# Fitting a nanobody to the helices of MBF1

How can a binder satisfy a surface where charged, polar and oily side chains lie side by side? This site on transcription factor MBF1 from Pleistophoridae mixes lysines, histidine and asparagine with nonpolar residues, mostly on helices, where much of the backbone is already hydrogen-bonded.

Target sequence: MSDQDTKPLIIKKYVKKSVKQEEEVSRLVKLDVKGTKIMVHARENMKMTQKDLAGKINKPVSVVRDIEKGEEVERSVVEMVEKTLGVKVLGGK

Starting nanobody: QVQLQESGGGLVQAGGSLRLSCAASGSDLSIGIVTWYRQAPGKQREWVATMNSNGNTAYASSVEGRFTLSRDNAKNTVYLQMNSLKPEDTAVYYCNLFLDLDNYWGQGTQVTVSS

This is the structural model for those sequences.
Amino acid sequence: MSDQDTKPLIIKKYVKKSVKQEEEVSRLVKLDVKGTKIMVHARENMKMTQKDLAGKINKPVSVVRDIEKGEEVERSVVEMVEKTLGVKVLGGK
Amino acid sequence: QVQLQESGGGLVQAGGSLRLSCAASGSDLSIGIVTWYRQAPGKQREWVATMNSNGNTAYASSVEGRFTLSRDNAKNTVYLQMNSLKPEDTAVYYCNLFLDLDNYWGQGTQVTVSS
């Protein structure tokens, strides 16, 4: 009845590796053609210039210009635009 | 097929009120952008008010504070409440729906404000 040798010697310390690179990539988005047209239409219907919209979301005008050109941008900035204009511009197409 | 029908226009004295309706069939107004325009004789069509798909509204400066947009989703209808009407508000009022990158127009309803 002497079988007390049950201690595992294997300890895995690498289980907690985070995938920060995937998180950072998922934070960048770009509008497709439909999304850019919806954004421009909503902004222009409200009689806002790109500068006006940039001011409402507290960003440089270049940020709004880049979004409307379909450039990559932080998802949080697109969400600010969506809230300000009252439209959805991100779509999985 | 998407169709828009405006109604509620008419003749009213200055200071009076009217409520215009834009009823849709063939599509849900709440998923698009609904805009009222107006056109007086001899003038270009001008923007009046917009309701975005989430229900946010914007108004031309000439009507802000006097005109109010609302929506009844069960009736698939957007309303334009027009108060404190002035003779310069006299025009044909058009409803537009922007949906799926297309524009749909109603036939218009005449509003005439007498002094």
């Amino acid at each position: 009845m002497s079988d007390q040798d049950t201690k595992p010697l294997i300890i895995k310390k690498y289980v907690k590796k985070s995938v920060k690179q995937e998180e950072e990539v998922s934070r960048l988005v770009k509008l497709d053609v439909k999304g850019t047209k919806i954004m421009v239409h909503a902004r222009e219907n409200m009689k806002m210039t790109q500068k006006d919209l940039a001011g409402k979301i507290n960003k440089p005008v270049s940020v709004v210009r880049d979004i409307e050109k379909g450039e990559e941008v932080e998802r949080s900035v697109v969400e600010m635009v969506e809230k300000t204009l009252g439209v959805k511009v991100l779509g999985g197409k | 097929q998407v169709q828009l029908q405006e109604s509620g226009g008419g003749l009213v004295q200055a200071g009076g009120s009217l409520r215009l309706s834009c009823a849709a069939s063939g599509s849900d107004l709440s998923i698009g952008i609904v805009t009222w325009y107006r056109q007086a004789p001899g003038k270009q069509r001008e923007w009046v008010a917009t309701m975005n798909s989430n229900g946010n509204t914007a108004y031309a400066s000439s009507v802000e504070g006097r005109f109010t947009l609302s929506r009844d989703n069960a009736k698939n209808t957007v309303y334009l409440q027009m108060n404190s009407l002035k003779p310069e508000d006299t025009a044909v009022y058009y409803c537009n729906l922007f949906l799926d990158l297309d524009n749909y127009w109603g036939q218009g309803t005449q509003v005439t404000v007498s002094s």

Every structure and binding outcome here is computed, not measured. Numbering runs sequentially along each chain. Each variant makes replacements in the parent sequence, the best binder so far.

## 1. N54D

What does N54D do to binding?

Prediction: It greatly impairs binding. In CDR2, N54 only grazes target K83 and G86, yet the aspartate variant has no reliable pose. Adding a charge or removing the amide's hydrogen-bond donor may be responsible.

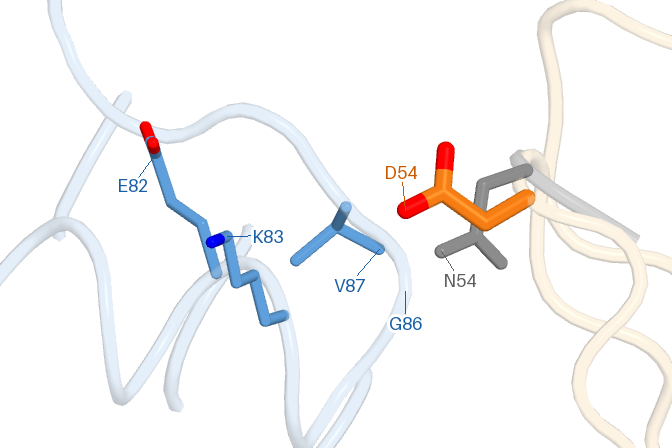
N54D near target K83 and G86, with the old side chain gray, the new one orange and target residues blue. Only one of the repeated predictions is pictured each time, with dashes for its possible hydrogen bonds; only those that persist from model to model count as bonds in the text.

## 2. N52E/S53I

Is binding lost with N52E/S53I?

Prediction: Yes, it declines sharply. In CDR2, N52 and S53 hydrogen-bond to the backbone of target L85 and G86, respectively. The variant cannot be placed confidently, perhaps because larger side chains disrupt this close approach.

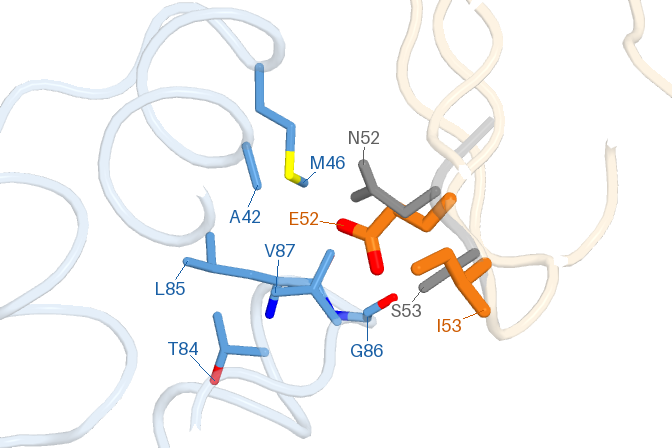
N52E/S53I laid onto the parent's pose, near target L85 and G86.

## 3. N52L/N54Q

What impact does N52L/N54Q have on binding strength?

Prediction: It decreases greatly, and no dependable pose emerges. Leucine lacks the amide that may link binder N52 to target L85, while glutamine adds length beside target K83 and G86. Either could be responsible.

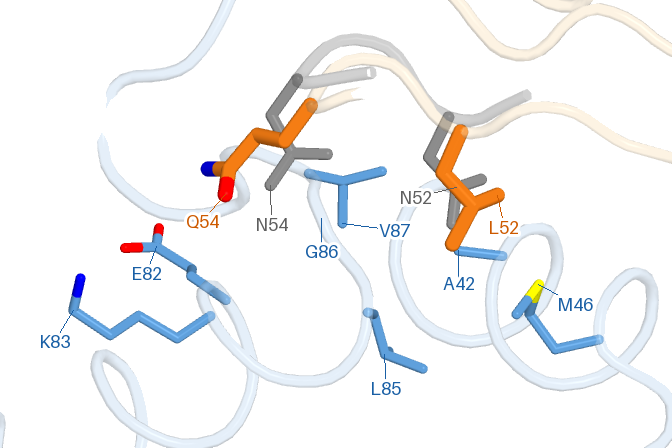
N52L/N54Q near target K83, L85 and G86.

## 4. A58V/N103H

Is binding impaired by A58V/N103H?

Prediction: Not at all; it is greatly enhanced, and this becomes the parent sequence. In CDR2, valine keeps alanine's contact with target M46 and also reaches K47. In CDR3, histidine packs against and hydrogen-bonds to target H41, which asparagine only brushes. Either gain could outweigh binder N52's lost packing with target G86.

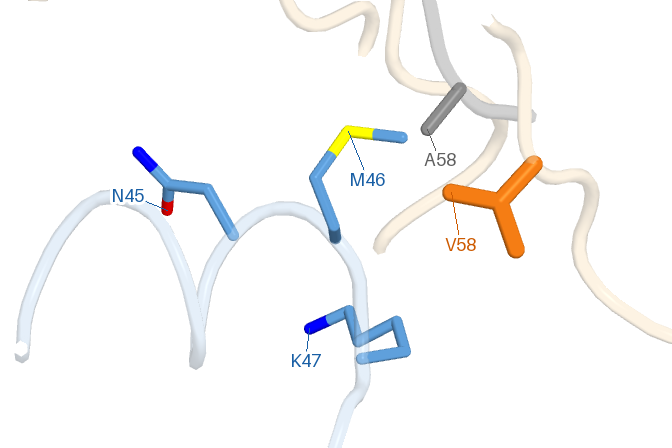
A58V near target M46 and K47.

## 5. I33Y/L101M

Does I33Y/L101M make the binder less sticky?

Prediction: Yes, much less sticky. In CDR1, tyrosine keeps isoleucine's contacts with target A42 and N45, adding M46, V87 and a hydrogen bond to the L85 backbone. In CDR3, methionine retains leucine's partners, target K34, K37 and I38. Binder H103 stops packing against target H41, so the bulkier pair may shift the fit.

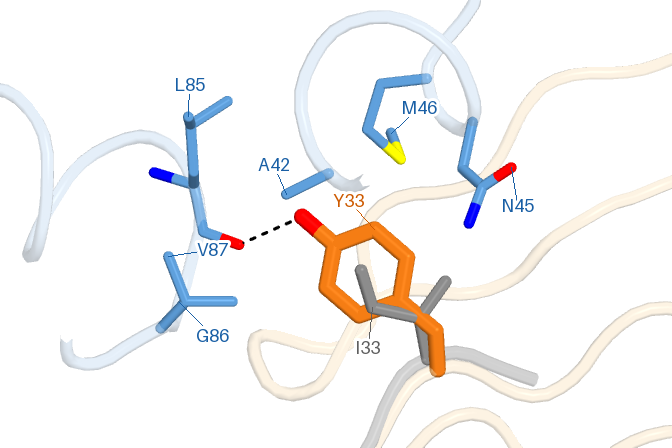
I33Y near target A42, N45, M46 and L85.

## 6. I33L

Is I33L an improvement or a regression?

Prediction: Neither; it binds about as well and is not retained. Leucine keeps target A42 and N45 and reaches M46, as binder T50 now does too. These similar nonpolar side chains appear interchangeable here.

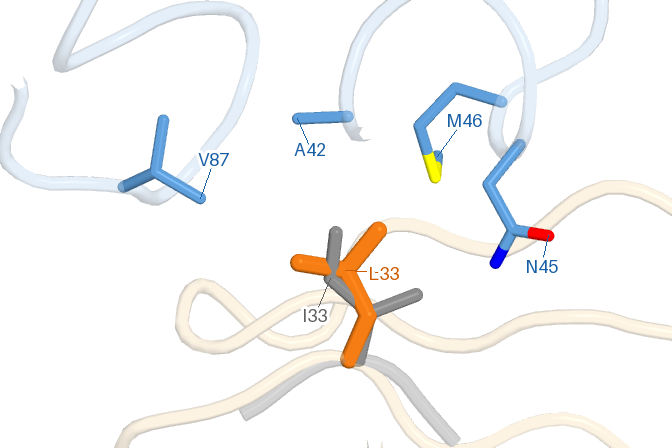
I33L near target A42, N45 and M46.

## 7. N54T/L101F

What does N54T/L101F do to binding?

Prediction: It severely impairs binding. In the parent sequence, N54 hydrogen-bonds to the backbone of target K83, and L101 rests against target K34, K37 and I38. The variant's placement is uncertain; threonine's shorter reach or phenylalanine's bulk could explain the decline.

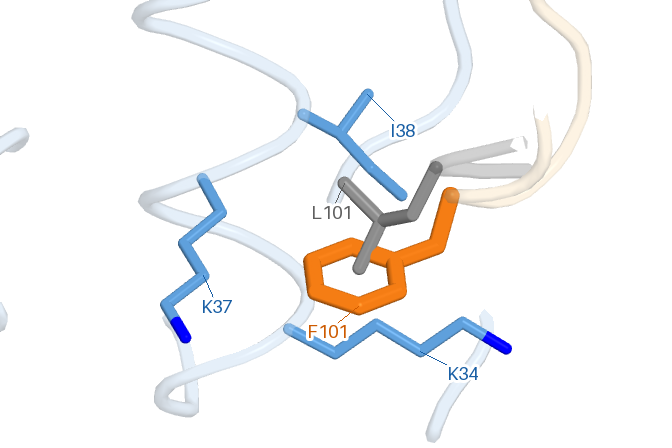
L101F near target K34, K37 and I38.

## 8. N56G

Is binding lost with N56G?

Prediction: Yes, it falls steeply. In CDR2, N56 skims target M46 and T84, whereas glycine makes no lasting contact. Binder H103 also loses its hold on target H41. Glycine's flexibility may unsettle the loop and alter how the binder sits.

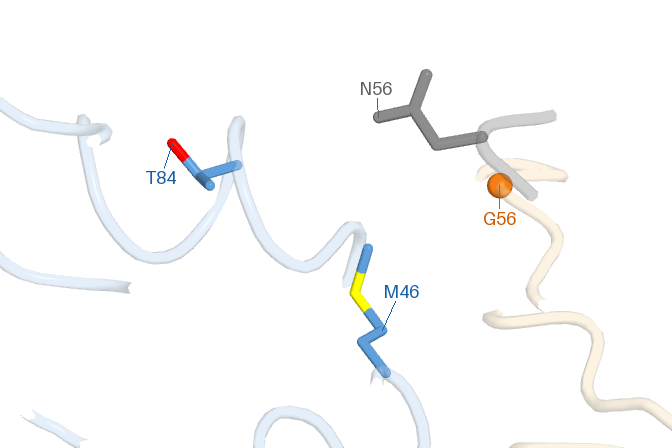
N56G near target M46 and T84.

## 9. L101G

How does L101G affect binding strength?

Prediction: It decreases greatly, leaving no trustworthy pose. Glycine removes the side chain lying against target K34, K37 and I38. Isoleucine and the lysine stems offer nonpolar surface, on which this parent sequence seems to depend.

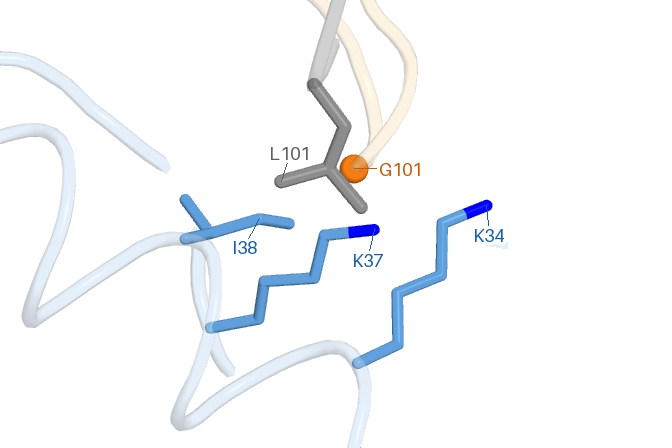
L101G near target K34, K37 and I38.

## 10. F98Y

Is binding impaired by F98Y?

Prediction: Yes, severely. Either ring at this CDR3 position lies against target H41, so the contacts do not explain the result. Burying the added hydroxyl without a partner is one possible cost.

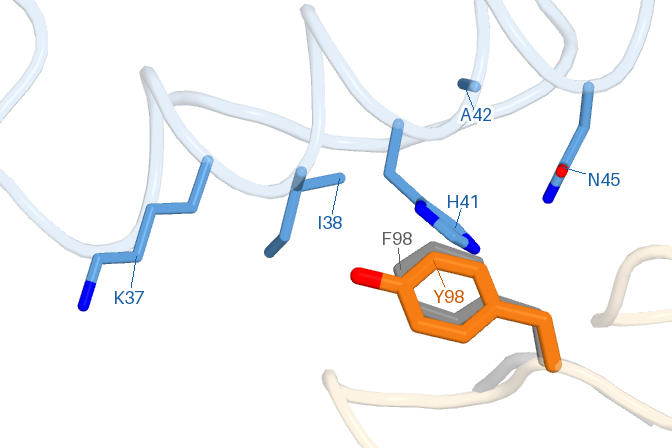
F98Y near target I38, H41 and N45.

## 11. I33T

Does I33T make the binder less sticky?

Prediction: Yes, far less sticky. Isoleucine nestles against target A42 and N45, while threonine scarcely reaches N45. A smaller, more polar side chain probably covers this patch poorly.

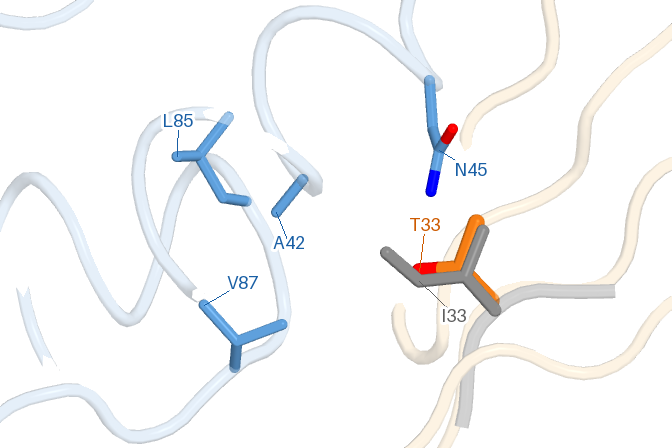
I33T near target A42 and N45.

## 12. T50A

Is T50A an improvement or a regression?

Prediction: An improvement in binding, and it is carried forward. In CDR2, threonine packs against target N45 and hydrogen-bonds to its backbone; alanine only grazes N45 and M46. The smaller residue may let its neighbours approach: framework W47 now bonds to that backbone, and binder I33 reaches target M46. The gain comes although binder V58 loses target K47 and binder H103 loses target H41.

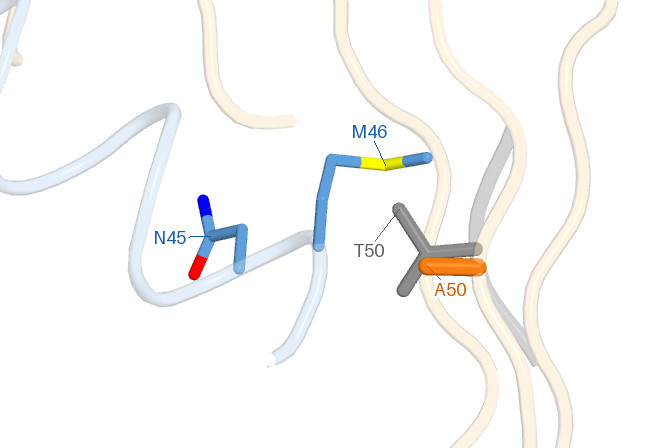
T50A near target N45 and M46.

## 13. N54I/L101W

What does N54I/L101W do to binding?

Prediction: It greatly impairs binding. Isoleucine gives up the hydrogen bond to target K83's backbone, and tryptophan keeps target K37 and I38 but loses K34. Binder I33 also leaves target M46. The two replacements' effects cannot be separated.

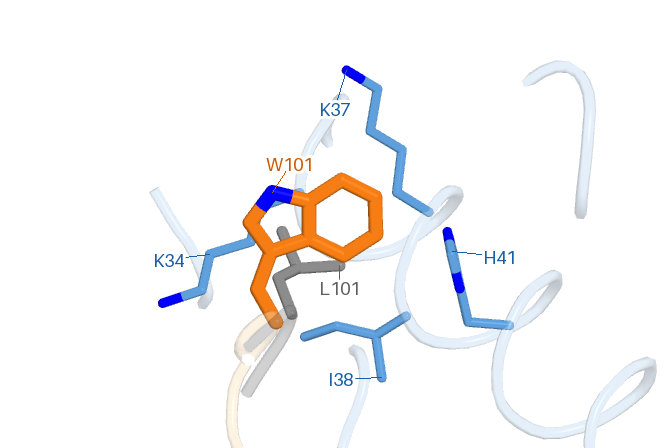
L101W near target K34, K37 and I38.

## 14. I31T

Is binding lost with I31T?

Prediction: No, it is roughly preserved, and the parent sequence stays. Neither residue at this CDR1 position steadily touches the target, which probably explains the tolerance.

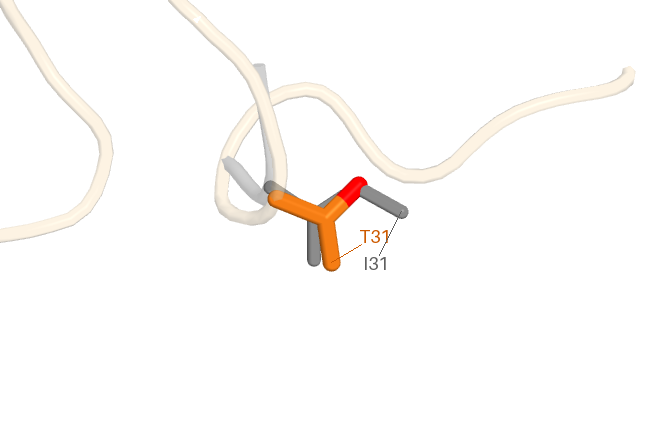
I31T, with no target residue close enough to draw.

## 15. V58F/L101V

What impact does V58F/L101V have on binding strength?

Prediction: It decreases. Phenylalanine at 58 keeps target M46, while the shorter valine at 101 keeps target K34 and I38 but loses K37. Binder W47 and A50 gain target M46, and binder I33 loses target N45. The redistributed packing apparently fits less well.

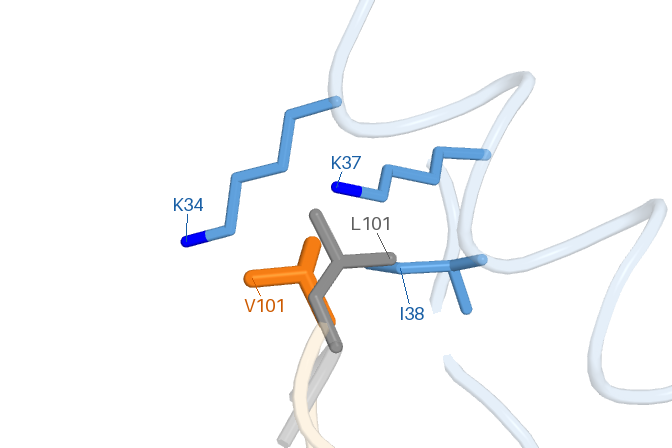
L101V near target K34, K37 and I38.

## 16. T35H

Is binding impaired by T35H?

Prediction: Yes, greatly. In CDR1, histidine turns threonine's glancing contact with target N45 into packing and a hydrogen bond, and binder V58, F98 and L101 gain contacts too. However, binder W47 loses its bond to the N45 backbone, suggesting that the ring displaces a more useful interaction.

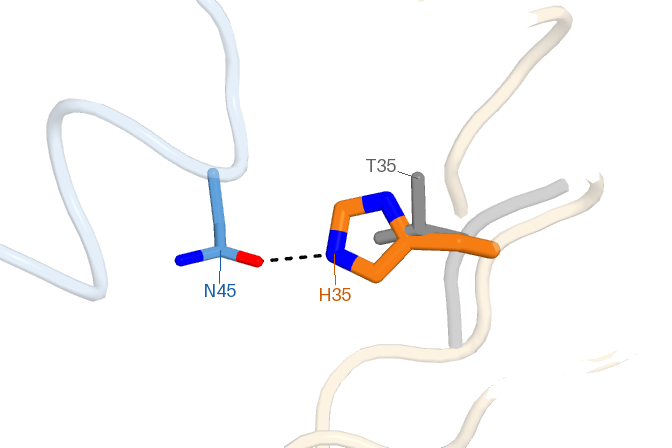
T35H near target N45.

## 17. I33L/L101G

Does I33L/L101G make the binder less sticky?

Prediction: No, it becomes stickier, and both replacements are kept. L33 retains target N45 and M46 but leaves A42, while G101 merely brushes target K34 and I38. Binder T35, Y37 and W47 all gain hydrogen bonds to target N45.

Tried separately before T50A, I33L is neutral and L101G very damaging. Their pairing, the alanine at 50, or both may let the binder trade CDR3 packing for polar bonds.

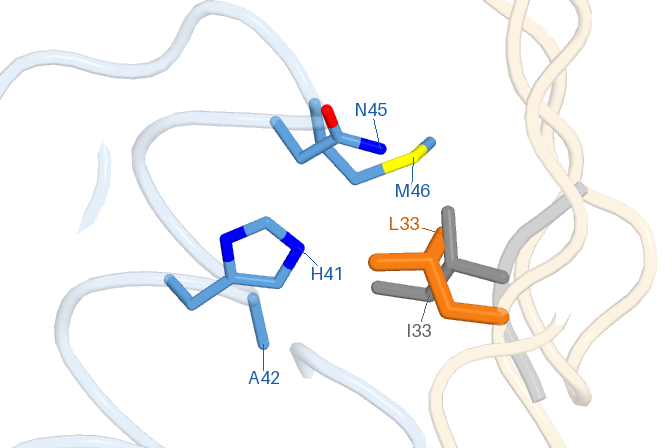
I33L near target A42, N45 and M46.

## 18. D100E

Is D100E an improvement or a regression?

Prediction: Neither; binding is about on par, and D100 stays. This CDR3 residue hydrogen-bonds to target K34 through its own backbone in both cases, so a longer side chain of equal charge probably matters little.

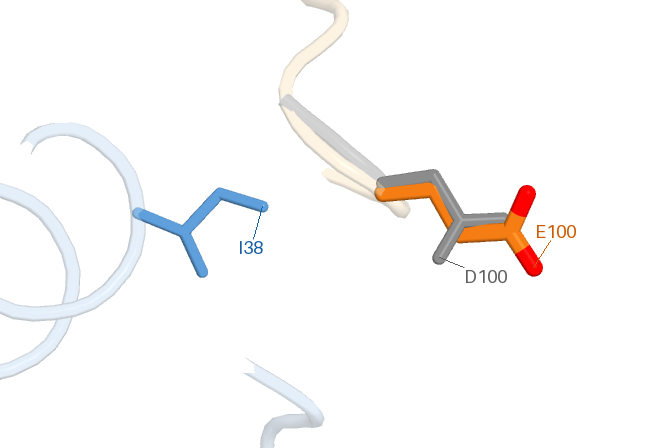
D100E near target I38.

## Which design comes out best?

The best design, variant 17, carries I33L/T50A/A58V/L101G/N103H. It is predicted to bind far better than the starting nanobody, with a confidently modelled interface.

Final sequence: QVQLQESGGGLVQAGGSLRLSCAASGSDLSIGLVTWYRQAPGKQREWVAAMNSNGNTVYASSVEGRFTLSRDNAKNTVYLQMNSLKPEDTAVYYCNLFLDGDHYWGQGTQVTVSS

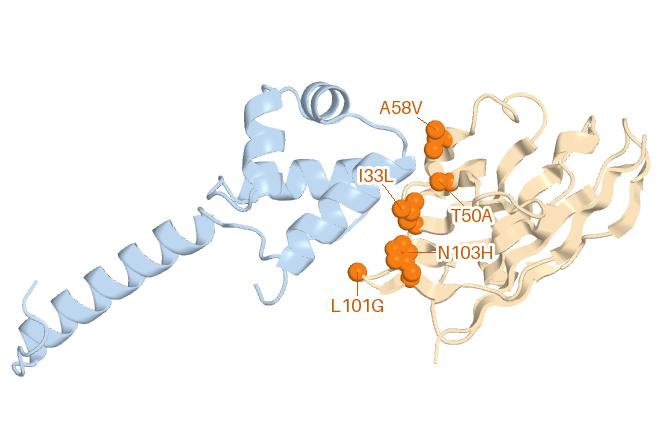
The final complex, with the target pale blue, the binder pale orange and side chains that differ from the start as orange spheres.

## What does this target want from a binder?

The predictions favor hydrogen-bonding partners around target N45, supplied by binder T35, Y37 and W47, with a small alanine at 50. Nearby they favor medium aliphatic side chains: leucine or isoleucine at 33 against target N45 and M46, and valine at 58 against target M46 and K47. Binder F98 and H103 set their rings against target H41, although the benefit of H103 is never separated from that of V58.

In CDR2, the predictions favor keeping compact polar residues: N52 lies against target M46, S53 and N54 bond to the target backbone at G86, K83 and T84, and N56 may steady the loop. Binder positions 31 and 100 tolerate the replacements tried, while 101 depends on context, with glycine favored only alongside L33 and A50.

The predictions disfavor aspartate at binder position 54, glycine at 56, threonine at 33, histidine at 35 and tyrosine at 98. Variants with bulkier residues at 101 also fare poorly, though each carries another replacement. Extra contacts alone do not ensure stronger predicted binding.